# A nanobody against Labrys nitrate reductase

The target was nitrate reductase from Labrys, possibly a single domain of it.

Target sequence: MFGLFRKSSQAERDKAAAIKQMAREILGLGEETTISVSEIQCGDAACPGTETVILVMQPGVKTKAYKVLAPLVEVERAAVEQALAG

Starting nanobody, numbered sequentially along the chain: DVQLVESGGGLVQPGGSLRLSCAASGFTFSRTGMGWFRQAPGKEREFIGAITAIRGTAYYAVSEKGRFTISRDNSKNTLYLQMNSLRPEDTAVYYCAADEDGAEDEWSGEYDYWGQGTLVTVSS

Modelled complex:
Amino acid sequence: MFGLFRKSSQAERDKAAAIKQMAREILGLGEETTISVSEIQCGDAACPGTETVILVMQPGVKTKAYKVLAPLVEVERAAVEQALAG
Amino acid sequence: DVQLVESGGGLVQPGGSLRLSCAASGFTFSRTGMGWFRQAPGKEREFIGAITAIRGTAYYAVSEKGRFTISRDNSKNTLYLQMNSLRPEDTAVYYCAADEDGAEDEWSGEYDYWGQGTLVTVSS
Repeated sequence: MFGLFRKSSQAERDKAAAIKQMAREILGLGEETTISVSEIQCGDAACPGTETVILVMQPGVKTKAYKVLAPLVEVERAAVEQALAG
Repeated sequence: DVQLVESGGGLVQPGGSLRLSCAASGFTFSRTGMGWFRQAPGKEREFIGAITAIRGTAYYAVSEKGRFTISRDNSKNTLYLQMNSLRPEDTAVYYCAADEDGAEDEWSGEYDYWGQGTLVTVSS
């Protein structure tokens, strides 16, 4: 799979939207909170590779990141719940 | 006072390139992780990528990798975003962000300060 340099597919965009909704539900977040879900590739050989990151951005509050050690398309609700629990 | 000031935005034709700068003051830039975000009209702000303070390790959203390069010059307290092969969907306000507590030289994804943004318009 050549996921490192490809544009996001519709399936990936749909999965990202689903994860955003899960995070909003689980954390009890309102519409004013921006949630960004990204599959992240590190350019350093010391990096563990690809992971999914949920960023929660609230006005006037330090952005909070929740990391799932899996590629975006493999993320399921249980993994999101574990990441958000800490 | 912490300040982040983006510059270098403007109108560019599809296929073109731009380099954005983020001038930082009011904190120890060389110990601070930095990130780039953008917000297109009518959309939520989205992550583009980040760079660590000491080793300069760059992290990119996979959807943007290959066209954008993040770098920093600690002697000038400046963060850069090089954007190539620009497309109309890259039209957005671009923001830099700083994680003041990034002393561990790891990408945390957590940001304390934000710039006011610079507009990039990609249109023929």

All structures were predicted, and the binding outcomes were computed from their interfaces rather than measured.

## The CDR2 and CDR3 contacts

The first mutant changed binder tyrosine 59 to arginine and aspartate 99 to glycine, and its predicted affinity was far lower. Tyr59 in CDR2 had rested against target Ile40, Cys42 and Cys47, while Asp99 in CDR3 had formed a salt bridge with target Lys62. The mutant could not be placed reliably, and neither edit could be blamed alone.

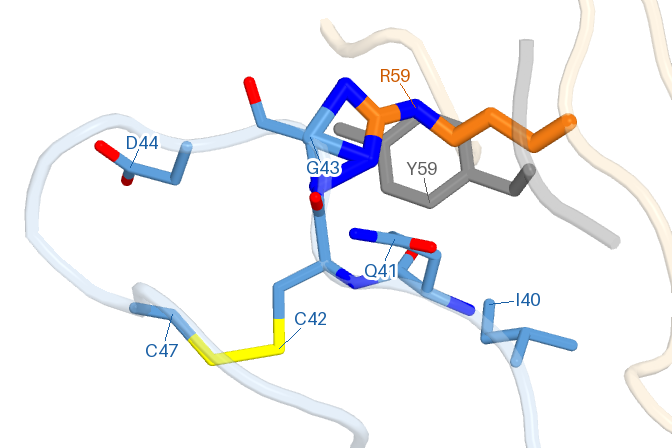
Tyrosine 59 to arginine near target Ile40, Cys42 and Cys47, with the old side chain gray, the new orange and target residues blue. Here and below, any dashes link polar atoms that lie close in one sampled model; the discussion ignores those that don't recur across predictions.

Threonine 57 to tyrosine with glutamate 110 to tryptophan also greatly underperformed the starting design in silico. Thr57 had touched target Asp44, and Glu110 had lain along target Lys62, Thr63 and Lys64, pairing with the charge of Lys64. No trustworthy complex emerged.

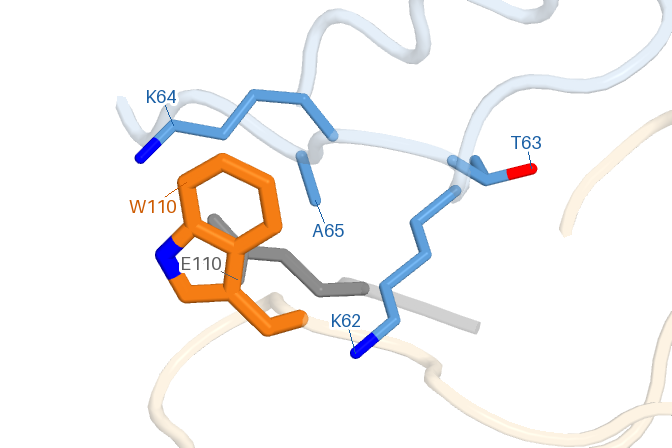
Glutamate 110 to tryptophan, beside target Lys62 through Ala65.

Alone, glutamate 110 to tryptophan was inferior by the score, though less severely. Its placement remained uncertain, but a bulky neutral ring probably suited the target's lysines less than a carboxylate did. The milder loss suggested that binder Tyr57 had added a cost in the previous mutant.

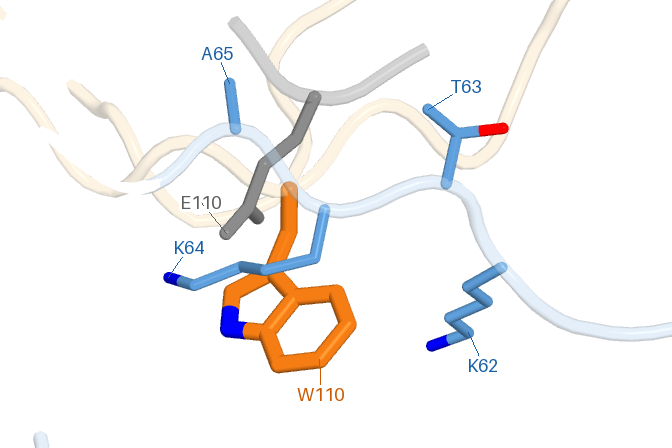
Target Lys62, Thr63 and Lys64 around the glutamate 110 to tryptophan edit.

Combining tyrosine 59 to phenylalanine with glycine 109 to valine was predicted to impair binding. The first removed only a hydroxyl near the target's cysteines, while the second added bulk where Gly109 had grazed target Leu55, Thr63 and Ala65. Without a dependable model, the cause stayed open.

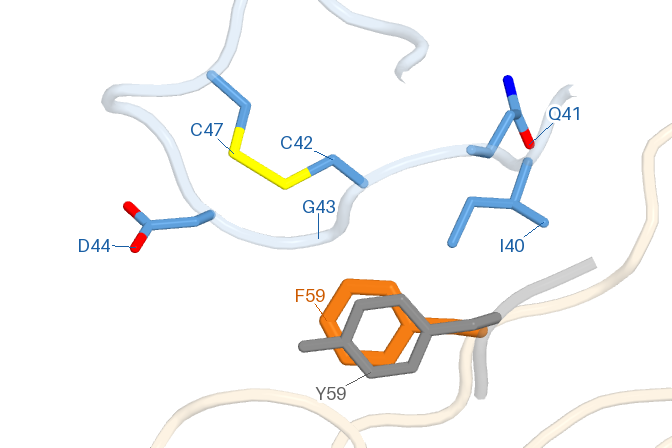
Tyrosine 59 to phenylalanine, with target Ile40, Cys42 and Cys47.

Glycine 109 to aspartate plus aspartate 112 to asparagine was predicted to be highly damaging. The pair introduced a charge near nonpolar target Leu55 and Ala65 and removed the one through which Asp112 had bridged to target Lys62. Either might have hurt, but the binding mode was unresolved.

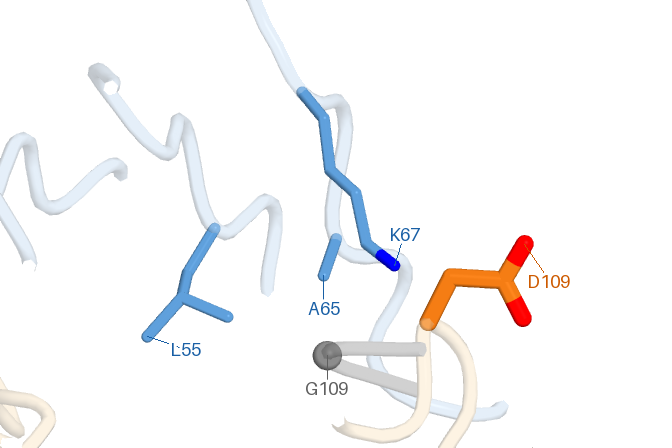
Glycine 109 to aspartate, near target Leu55, Ala65 and Lys67.

## CDR3 along target Lys62 to Lys67

Predicted affinity was lower with aspartate 101 to tyrosine and tyrosine 111 to aspartate. Asp101 had also formed a salt bridge with target Lys62, and Tyr111 had leaned on target Thr63, their backbones hydrogen-bonded. Losing either the charge or the ring could have mattered, though the new contacts could not be established.

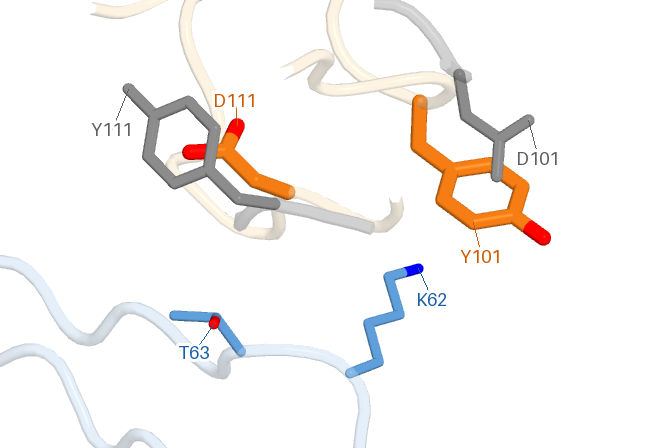
Tyrosine 111 to aspartate and aspartate 101 to tyrosine, beside target Lys62 and Thr63.

Glutamate 110 to phenylalanine was far inferior by the score to the running best, still the starting design. Like tryptophan, it gave no credible arrangement, reinforcing the inference that a ring was a poor substitute for an acid between target Lys62 and Lys64.

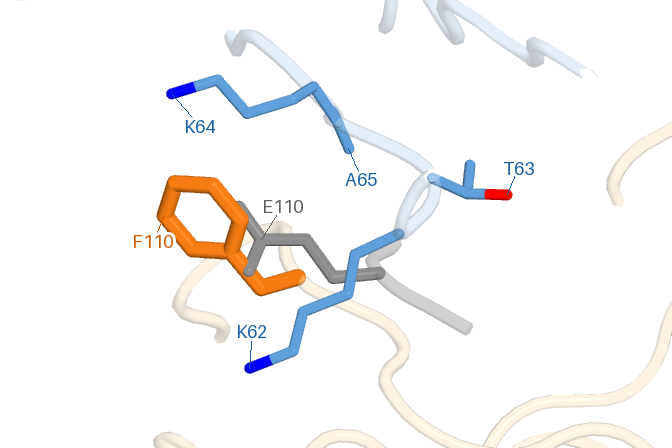
Glutamate 110 to phenylalanine, alongside target Lys62 through Ala65.

The next mutant, glutamate 110 to methionine with tyrosine 111 to leucine, underperformed heavily in silico. Its position on the target was indeterminate. Methionine kept glutamate's flexibility without its charge, so the loss fitted a preference for the acid, although leucine beside target Thr63 may have contributed.

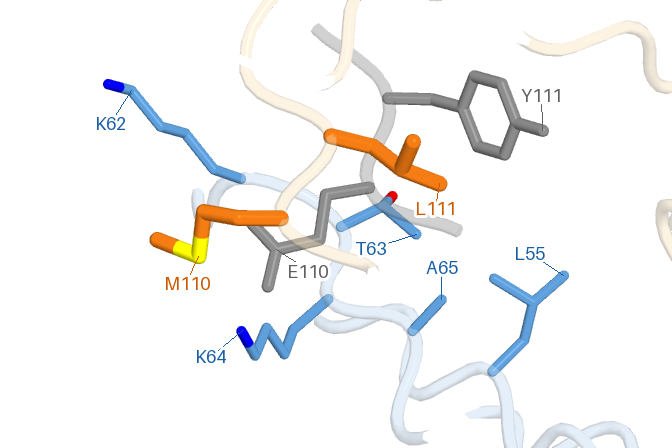
Glutamate 110 to methionine and tyrosine 111 to leucine, near target Leu55 and Lys62 through Ala65.

Glutamate 100 to alanine with glutamate 110 to phenylalanine was predicted to impair binding severely. Glu100 had made no lasting target contact, and again no reliable complex appeared. Phe110 alone had already caused a large loss, so little could be inferred about the alanine.

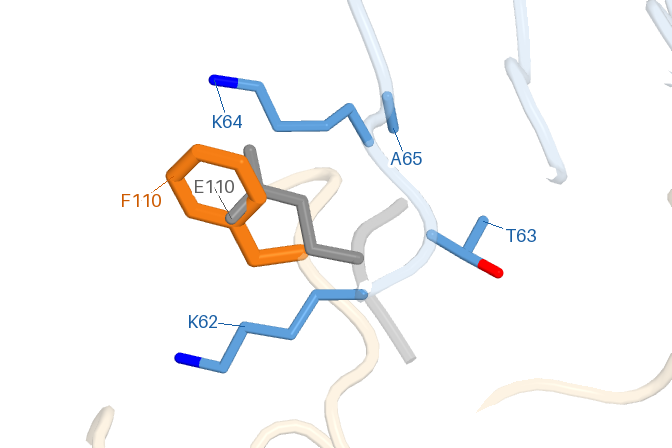
Target Lys62, Thr63 and Lys64 around the glutamate 110 to phenylalanine edit.

Tyrosine 111 to phenylalanine was predicted to be advantageous, and this mutant became the running best. Phe111 kept the backbone hydrogen bond to target Thr63, although it packed less closely in this model. Elsewhere, binder Trp107 gained a hydrogen bond to target Glu51, and binder Tyr60 and Val62 settled against target Gly43 and Gln41, respectively. Binder Asp99 lost its salt bridge with target Lys62. Removing the hydroxyl may have allowed a subtly better fit across the interface.

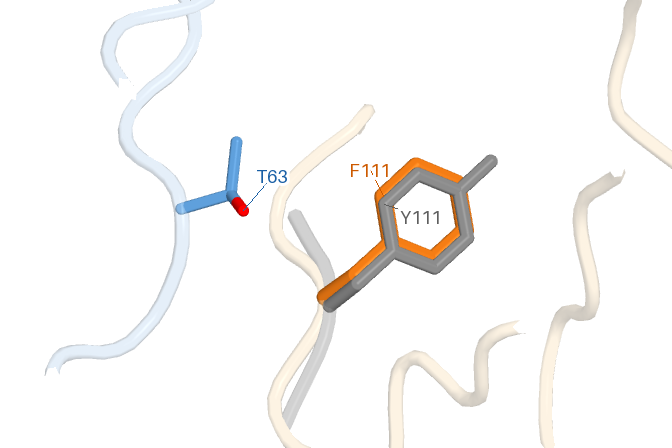
Tyrosine 111 to phenylalanine, next to target Thr63.

Adding isoleucine 54 to glycine and serine 108 to lysine gave a mutant that outperformed the running best in silico, and both edits were carried forward. Position 54 had no persistent target contact before or after, and Lys108, like serine, only brushed target Ala65 and Lys67. Binder Glu110 stopped resting against target Lys64. These contacts did not explain the gain, and neither edit was tested alone.

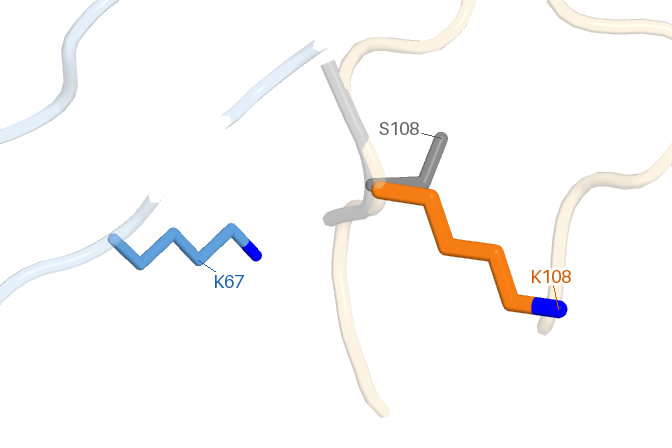
Serine 108 to lysine, near target Lys67.

## CDR2 at the target's Asp44 loop

With threonine 57 to arginine, predicted affinity was higher, making this the running best. In the preceding design, Thr57 had only skimmed target Cys42, Asp44 and Cys47. Arg57 lay against the cysteines and formed a salt bridge with Asp44. Its long aliphatic stem and positive tip apparently suited a nonpolar patch bordered by an acid.

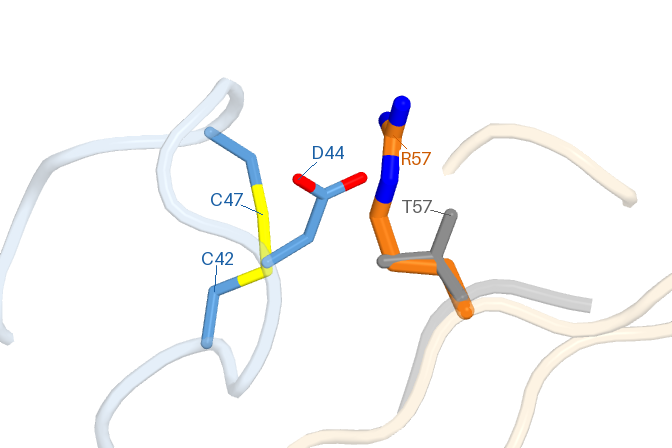
Threonine 57 to arginine, with target Cys42, Asp44 and Cys47.

Changing arginine 57 to histidine was inferior by the score, so arginine stayed. His57 touched and hydrogen-bonded to target Asp44 but gave up the salt bridge and cysteine contacts, plausibly because it was shorter and largely neutral. In the framework, binder Glu44 traded contact with target Thr34 for a salt bridge with target Lys20, which evidently did not compensate.

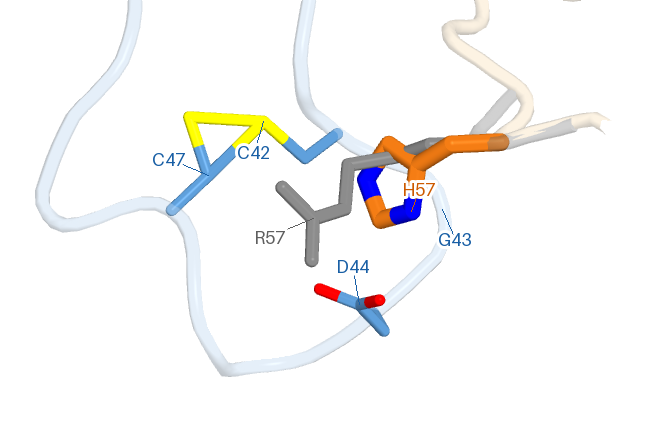
Arginine 57 to histidine, beside target Cys42, Gly43, Asp44 and Cys47.

## CDR3 against the target's strands

Aspartate 101 to tryptophan with glycine 109 to histidine was predicted to be very damaging. Trp101 lost the salt bridge to target Lys62 and found no stable partner, while His109 gained packing and a backbone hydrogen bond with target Ala65. The nanobody shifted: its Phe47 moved from target Ile40 to Ser36 and Met57, and its Arg57 lost the salt bridge to target Asp44. The local gain seemed outweighed by wider disruption, attributable to either edit or both.

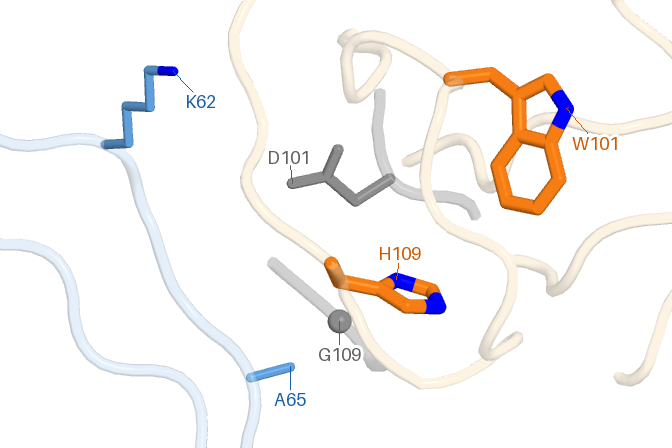
Glycine 109 to histidine and aspartate 101 to tryptophan, with target Lys62 and Ala65.

Tryptophan 107 to proline left predicted affinity far lower. Trp107 had covered target Ile40, Val53 and Lys67, with a hydrogen bond to Glu51 and a backbone hydrogen bond to Lys67. Proline scarcely reached Lys67. Binder Arg57 also left the target's cysteines, and binder Ala58 lost its backbone bond to target Gly43, suggesting that the tryptophan had helped seat CDR2 as well.

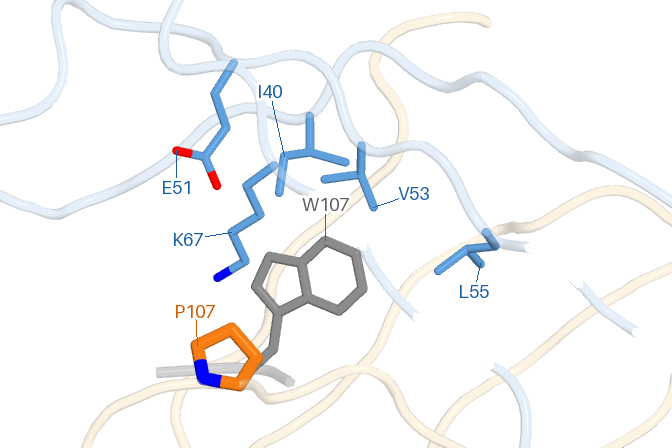
Tryptophan 107 to proline, among target Ile40, Glu51, Val53, Leu55 and Lys67.

Glycine 109 to histidine with phenylalanine 111 to histidine greatly underperformed the running best in silico. Gly109 had lightly touched target Leu55 and Thr63 through Ala65, and Phe111 had rested on Thr63. The mutant's orientation was uncertain. Every mutant replacing Gly109 had lost ground, perhaps for lack of room, but each carried another edit.

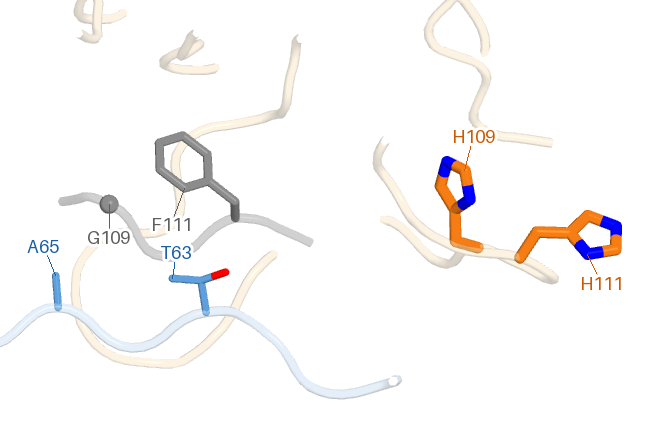
Phenylalanine 111 to histidine and glycine 109 to histidine, overlaid on the earlier design's pose near target Thr63 and Ala65.

## The whole interface

The best design carried isoleucine 54 to glycine, threonine 57 to arginine, serine 108 to lysine and tyrosine 111 to phenylalanine. It was far superior to the start by the score, with a confidently predicted interface.

Final sequence: DVQLVESGGGLVQPGGSLRLSCAASGFTFSRTGMGWFRQAPGKEREFIGAITAGRGRAYYAVSEKGRFTISRDNSKNTLYLQMNSLRPEDTAVYYCAADEDGAEDEWKGEFDYWGQGTLVTVSS

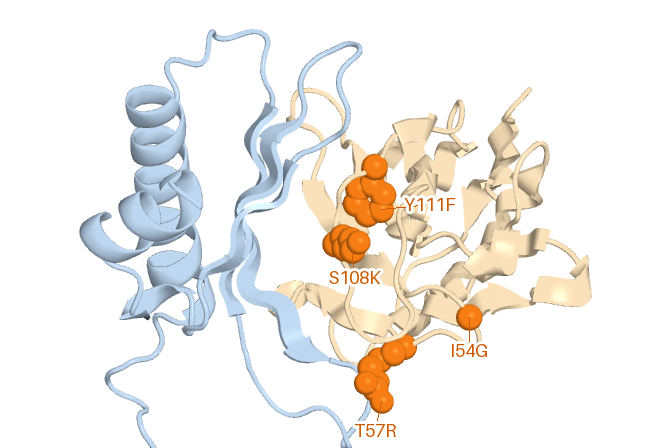
The final complex, with the target pale blue, the binder pale orange and side chains differing from the start as orange spheres.

The predictions favored a binder that covered target Ile40, Val53, Leu55 and Met57 with aromatic side chains: Phe37, Phe47, Tyr59, Trp107 and Trp114. Backbone hydrogen bonds from binder Ala58, Tyr60, Val62 and Phe111 secured the interface. They also favored complementary charge, with binder Arg57 facing target Asp44 and binder Asp101, Glu110 and Asp112 around target Lys62. Phenylalanine was preferred to tyrosine at 111, while Gly54 and Lys108 were supported only as a pair.

The clearest changes to avoid, by these predictions, were aromatic rings at binder position 110, proline at 107 and histidine in place of Arg57. More tentatively, they favored keeping glycine at 109.